Engineer: The target is an OmpA-like domain-containing protein from Acinetobacter.

Target sequence: MKKLILLVSSAVIFTACTQQPVKTVATGPVVKTLPYLKELQQGIAIYFKNNSTQITDQDLVYVGAAAEILLSNPRAVLYVTGHTDSTGNAAVNKRVSMQRANTVKTRLITQYNVSPNQVIAEGAASAQPIADNSTAEGRAKNRRVTLALKLN

Starting minibinder: MKKKFEEILEALKELRTEAAKKYLSDEAIEKYAKEIYDAVENGMDEQDAINELIDSLVEVAVDLTNEEMEEYIKKLAPLRKALEKILSQ

Computed backbone of the complex, before any changes:
């Protein structure tokens, strides 16, 4: 059952959704499939393509999952926190981290029609490293956005 | 031909709020319109091209206050829908 054949594909505007692994609805919330709910509540790091503000294709799955939860739960709020590595000065890092957060917020609003009131964008600059800033690999891990969902 | 380009130009002009106009000069708008028009004409996926443009428009707006950015983002949603319609023709 490798190929998913969509009999009624008139609303297949969600081509990305048809590419997602078939998820068992028994593992998520009963009413709707809410993938990654626990991970989003704990906080997920997402990353950008090399030196750009474009989210990686694999991390777009988390943005889409967050959007689905926000649309289904009007009281839910997503905190989008941008981060930099330790290079550059504080003002630049604050601006860059805010830009990263706003890129994700904009995608949620423009592509997924999420209410602006449900998404809070913040810039943490380099204040919250998760990896060693002295190495190129560690700096790449620090250049990220964190998605943290609150269901309220 | 050039009709689609002109429609893109007009859609981009709608993004120009008082706070954002310094990033969206007539010259900048023409550059953005040309970039997305050429990208799609050269075979780039339309959603990818739109995503790149939207991301660039957020990136360029570096010094907006939170309130100004909220207003700007609210205009990006109708811009996206307009571009989807224009480019799908």

Analyst: All structures and effects here are model predictions, likely but unverified by measurement.

Engineer: The first step makes the binder replacements V62T, D63N and R80T. V62 touches target R95, and D63 forms a salt bridge with it. R80 lies against target T110 and Q111, near the like-charged R107. Does the variant gain or lose affinity?

Analyst: It is predicted to lose a great deal, and cannot be placed reliably on the target. Neutralizing D63 may matter, but the replacements can't be separated.

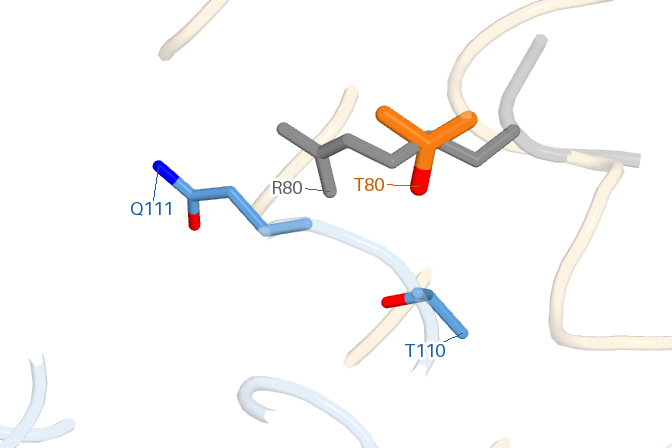
R80T, laid onto the earlier pose near target T110 and Q111, with the old side chain gray, the new one orange and target residues blue. Dashes in these pictures mark polar contacts in a single prediction; the discussion ignores those that don't recur across predictions.

Engineer: What would you expect from E59Q, I73L and R80Q? E59's backbone hydrogen-bonds to target Q99, I73 rests on target I109, and R80 meets T110 and Q111.

Analyst: Probably much weaker binding. Again no dependable pose emerges, so contacts can't explain it.

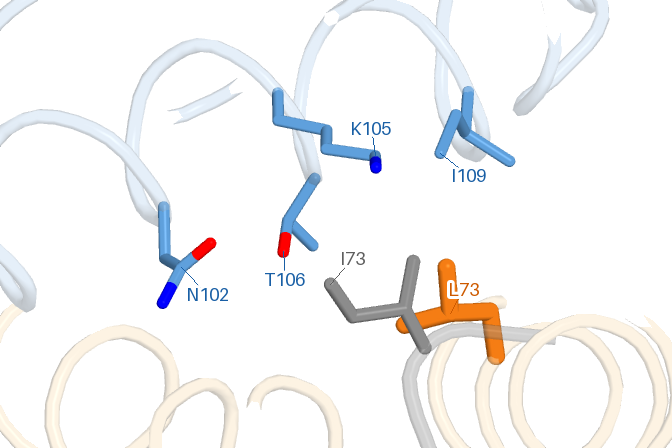
I73L with target N102, K105, T106 and I109.

Engineer: Up, down or flat after R80I and K81Q? K81, beside R80, only grazes target N113.

Analyst: Far down, in the prediction, with the placement uncertain. Every variant so far removes R80, which casts suspicion on those replacements without isolating them. We keep the starting design.

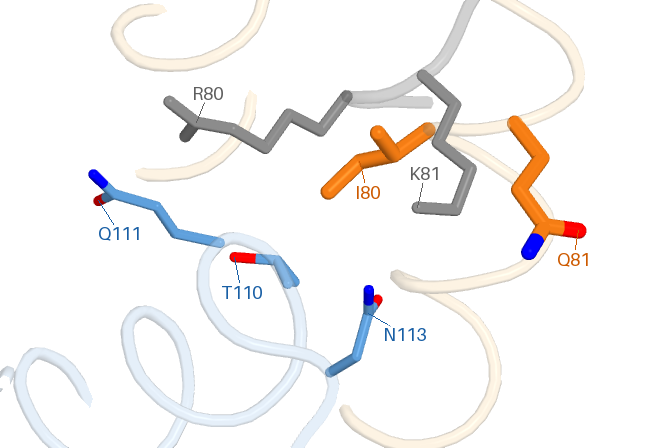
R80I and K81Q with target T110, Q111 and N113.

Engineer: Do Q47V and R80H gain or lose affinity? Q47, in the binder's third helix, has no lasting target contact, while R80 sits on the fourth.

Analyst: They gain predicted affinity, giving the best design so far. H80 keeps the T110 contact without the like charge near R107, and V47 makes no steady contact. Binder N51 gains a hydrogen bond to target Q111, while A77 loosens from T110. Less repulsion or that new bond could help, but neither replacement earns sole credit.

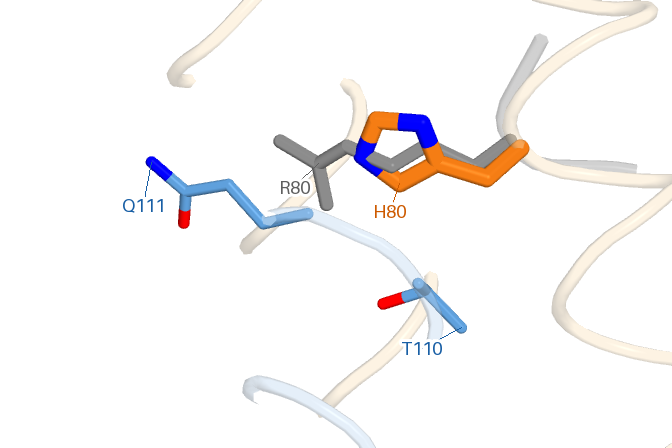
R80H with target T110 and Q111.

Engineer: What should A19P and A77K do to binding? A19 is in a loop with no target contact, and A77 now just brushes target I109 and T110.

Analyst: Probably strengthen it, so both carry forward. K77 lies against T110 and hydrogen-bonds to target N113, a reach alanine lacks. Binder E52, D55 and I73 also pick up target Q54, T103 and K105, respectively. P19 stays off the interface, though it might stiffen its loop.

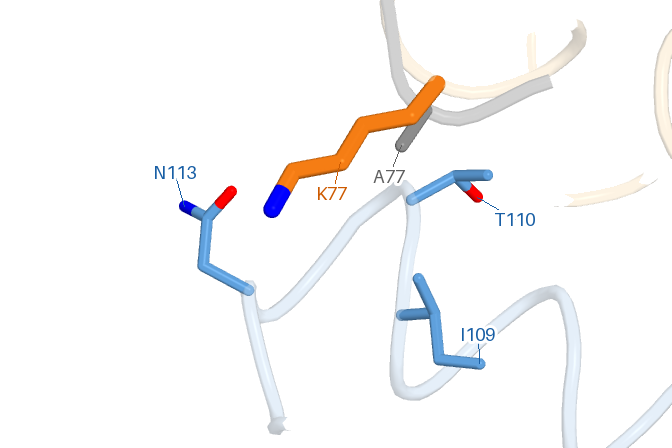
A77K with target I109, T110 and N113.

Engineer: Up, down or flat after E59A, E70D and H80R? E59 touches target T53 and bonds through its backbone to Q99. E70 forms a salt bridge with target K105, and H80 touches T110.

Analyst: Up, by prediction, making this the best design so far. A59 keeps E59's contacts, as a backbone bond needs no particular side chain, and D70 keeps the bridge. R80 regains Q111 along with the like charge near R107, so that repulsion seems tolerable. The contacts don't clearly explain the gain.

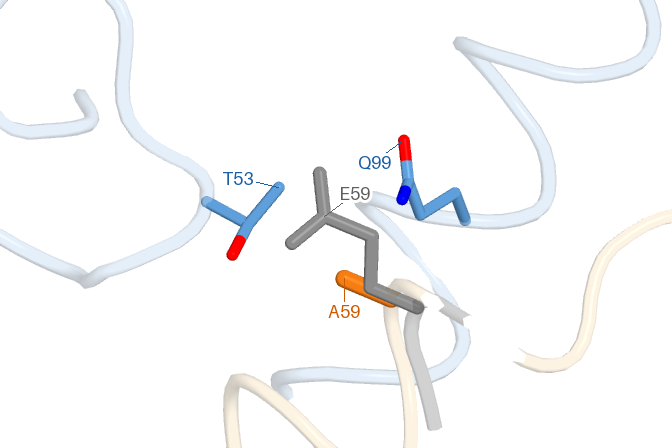
E59A with target T53 and Q99.

Engineer: Do V58S and D63W gain or lose affinity? V58, on the third helix, nestles against target N102 and T106. D63, in the following loop, pairs with R95.

Analyst: The predicted loss is large. S58 only skims target T103 and T106, and W63 finds no stable partner. The A59 bond to Q99 goes, as does an I73 contact with T106. Serine probably fills the space poorly, and tryptophan cannot supply a negative charge.

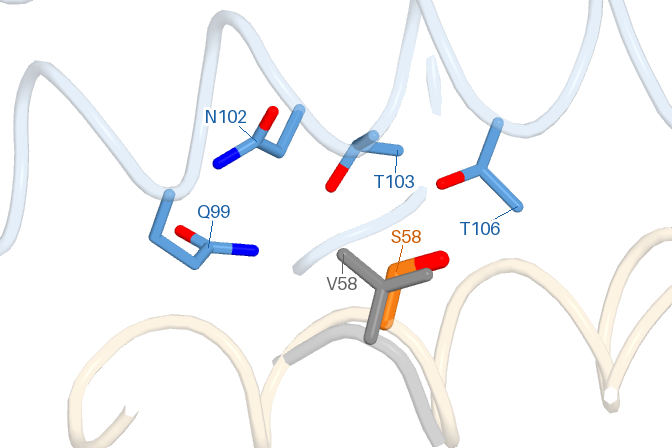
V58S with target Q99, N102, T103 and T106.

Engineer: And what would you expect from V58L with D63W, replacing the same contacts?

Analyst: Probably far weaker binding. L58 touches T106 but not N102, and W63 leans on R95 without a salt bridge. The binder shifts and loses the Q99 bond. Both variants share D63W, so losing that charge may be the common cause, and we can't judge position 58 alone.

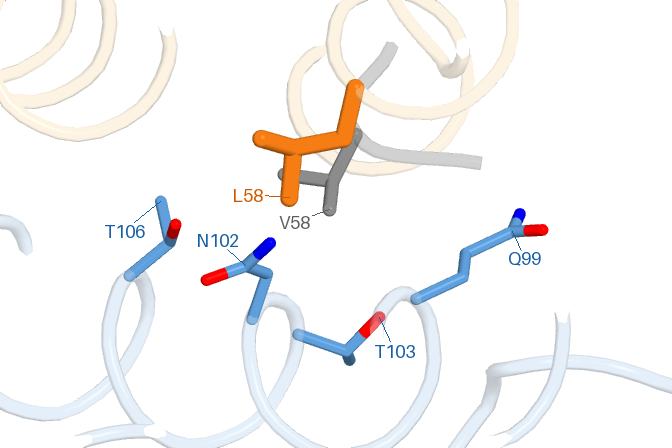
V58L with target Q99, N102, T103 and T106.

Engineer: Up, down or flat after T65S and A82K? Neither T65, in a loop, nor A82, on the fourth helix, holds a target contact.

Analyst: Flat, as modelled. The new side chains make no steady contact either, which likely explains it. Neither is kept.

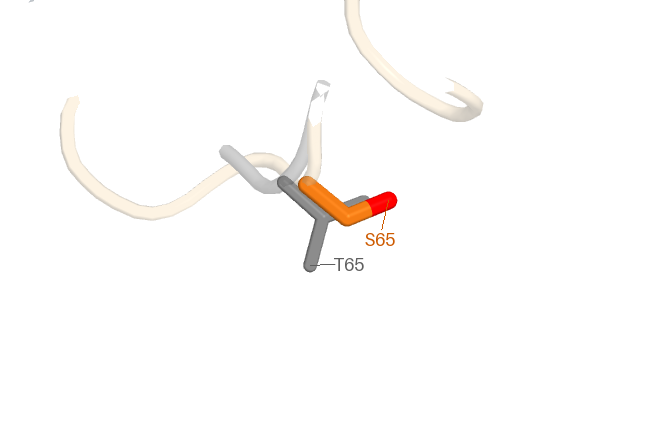
T65S, with no target residue close enough to draw.

Engineer: Is affinity gained or lost with Y32F and I36T? Both old residues are on the second helix, clear of the target.

Analyst: Neither; predicted affinity is about conserved. Both positions stay off the interface, and a new contact between binder D55 and target T53 brings no evident benefit. The best design so far stands.

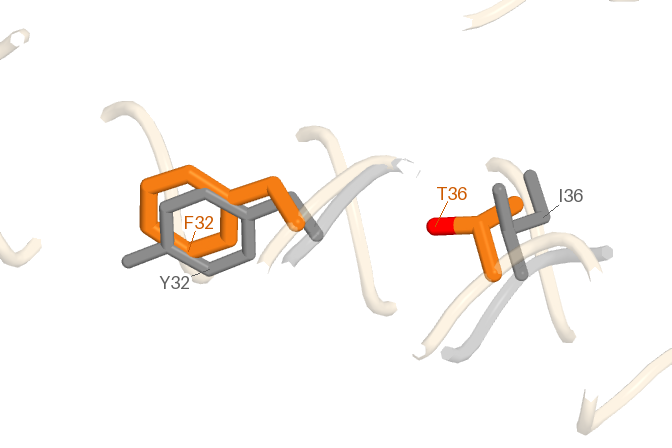
Y32F and I36T, with no target residue within drawing range.

Engineer: What might V62D and I73Y do? V62 touches R95, and I73 lies across target K105, T106 and I109.

Analyst: Probably weaken binding greatly. D62 forms a salt bridge with R95, and Y73 keeps isoleucine's contacts while hydrogen-bonding to N102. But the D63 bridge to R95 and the D70 bridge to K105 both vanish. D62 may compete with its neighbor, and the bulky ring may displace K105. New bonds can cost existing ones.

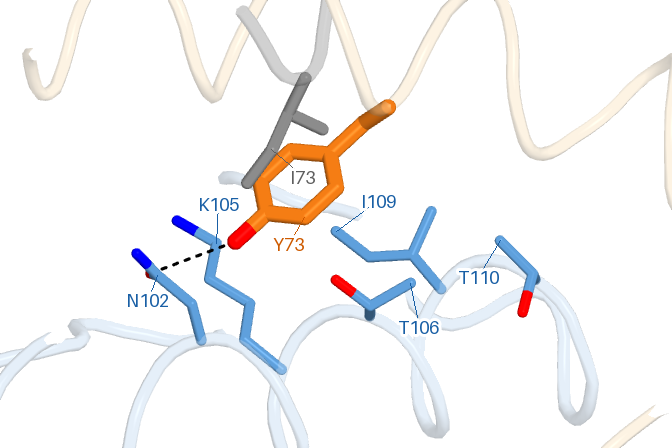
I73Y with target N102, K105, T106, I109 and T110.

Engineer: Up, down or flat after P78I and R80Y? P78, on the fourth helix, has no steady target contact. R80 meets T110 and Q111, near R107.

Analyst: Up, in the model, and this becomes the best design so far. The pose shifts, with Y80 covering T110 and Q111 without a charge, while I78 makes no lasting contact. Removing repulsion could help, but so could removing proline, which tends to disrupt helices.

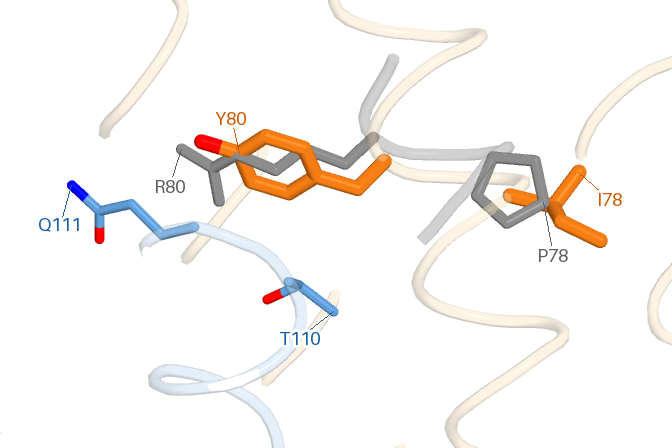
R80Y and P78I with target T110 and Q111.

Engineer: Do V47E and N51W gain or lose affinity? V47 now grazes Q111, while N51 touches R107 and hydrogen-bonds to Q111.

Analyst: They lose predicted affinity and are dropped. E47 has no stable contact, and W51 touches R107 and Q111 without the hydrogen bond. The binder moves, breaking D55's salt bridge with R107 and pulling Y80 off T110 and Q111. Tryptophan may be too large here, though V47E could contribute.

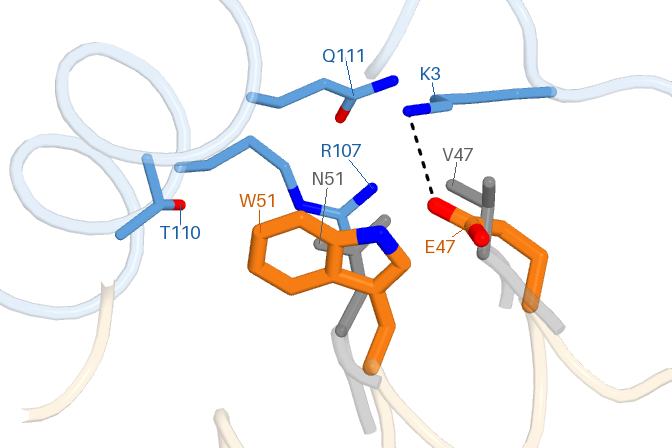
N51W and V47E with target K3, R107, T110 and Q111.

Engineer: What do you expect from K31R and K81F? K31, on the second helix, is off the interface, and K81 just brushes N113.

Analyst: Probably nothing much. R31 stays clear and F81 only skims T110, so both seem too peripheral to matter. Neither carries forward.

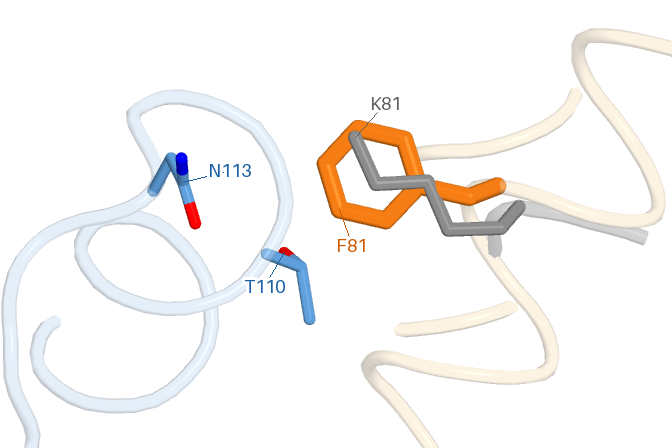
K81F with target T110 and N113.

Engineer: Up, down or flat after Y32F and Y80R? Y32 has no target contact, and Y80 rests on T110 and Q111.

Analyst: Flat, by prediction, so both tyrosines stay. F32 remains off the interface, and R80 touches the same residues as Y80. This hints that the earlier gain owed more to P78I than to tyrosine, though no variant isolates it.

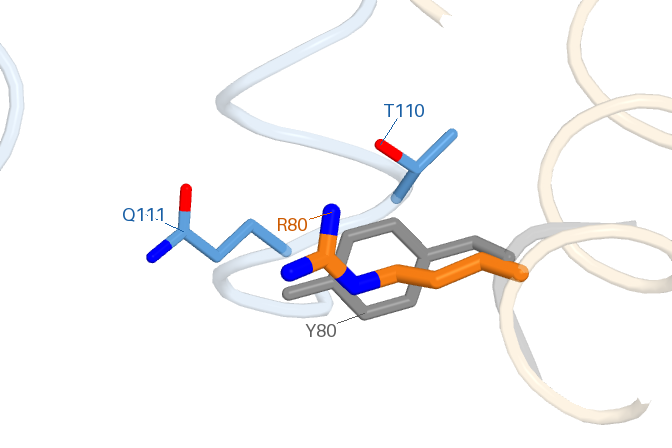
Y80R with target T110 and Q111.

Engineer: Which design is best overall?

Analyst: The one carrying A19P, Q47V, E59A, E70D, A77K, P78I and R80Y. It is predicted to bind far better than the start, with a confidently modelled interface.

Final sequence: MKKKFEEILEALKELRTEPAKKYLSDEAIEKYAKEIYDAVENGMDEVDAINELIDSLVAVAVDLTNEEMDEYIKKLKILYKALEKILSQ

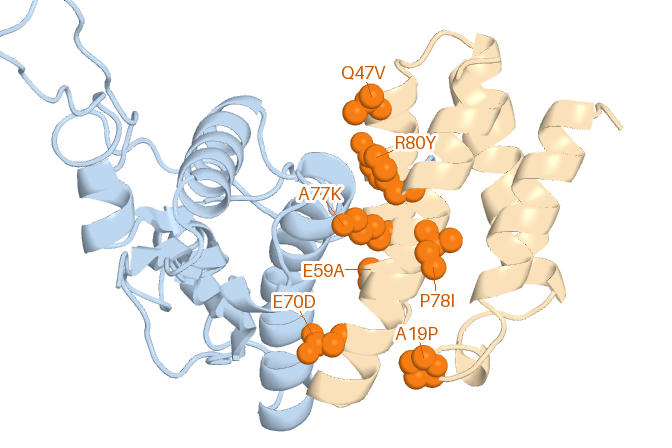
The final complex, with the target pale blue, the binder pale orange and side chains that differ from the start as orange spheres.

Engineer: What does this target want from a binder?

Analyst: The predictions favor acidic side chains at binder positions 55, 63 and 70, facing R107, R95 and K105 on the target's helix. Between them, they favor moderately sized hydrophobic residues: V58 against N102 and T106, M69 against N102, and I73 against K105 and I109. Alanine suffices at 59, where the backbone bonds to Q99.

Toward the end of that helix, they favor asparagine at 51 to bond with Q111, lysine at 77 against T110, and tyrosine or arginine at 80 over T110 and Q111. A helix-friendly residue at 78 may support these contacts.

They argue against neutralizing D63, adding an acid at 62, or putting large rings at 51 or 73. Serine or leucine at 58 and threonine, glutamine or isoleucine at 80 also appear only in poorer variants. Each warning is tentative, because those replacements always came with others.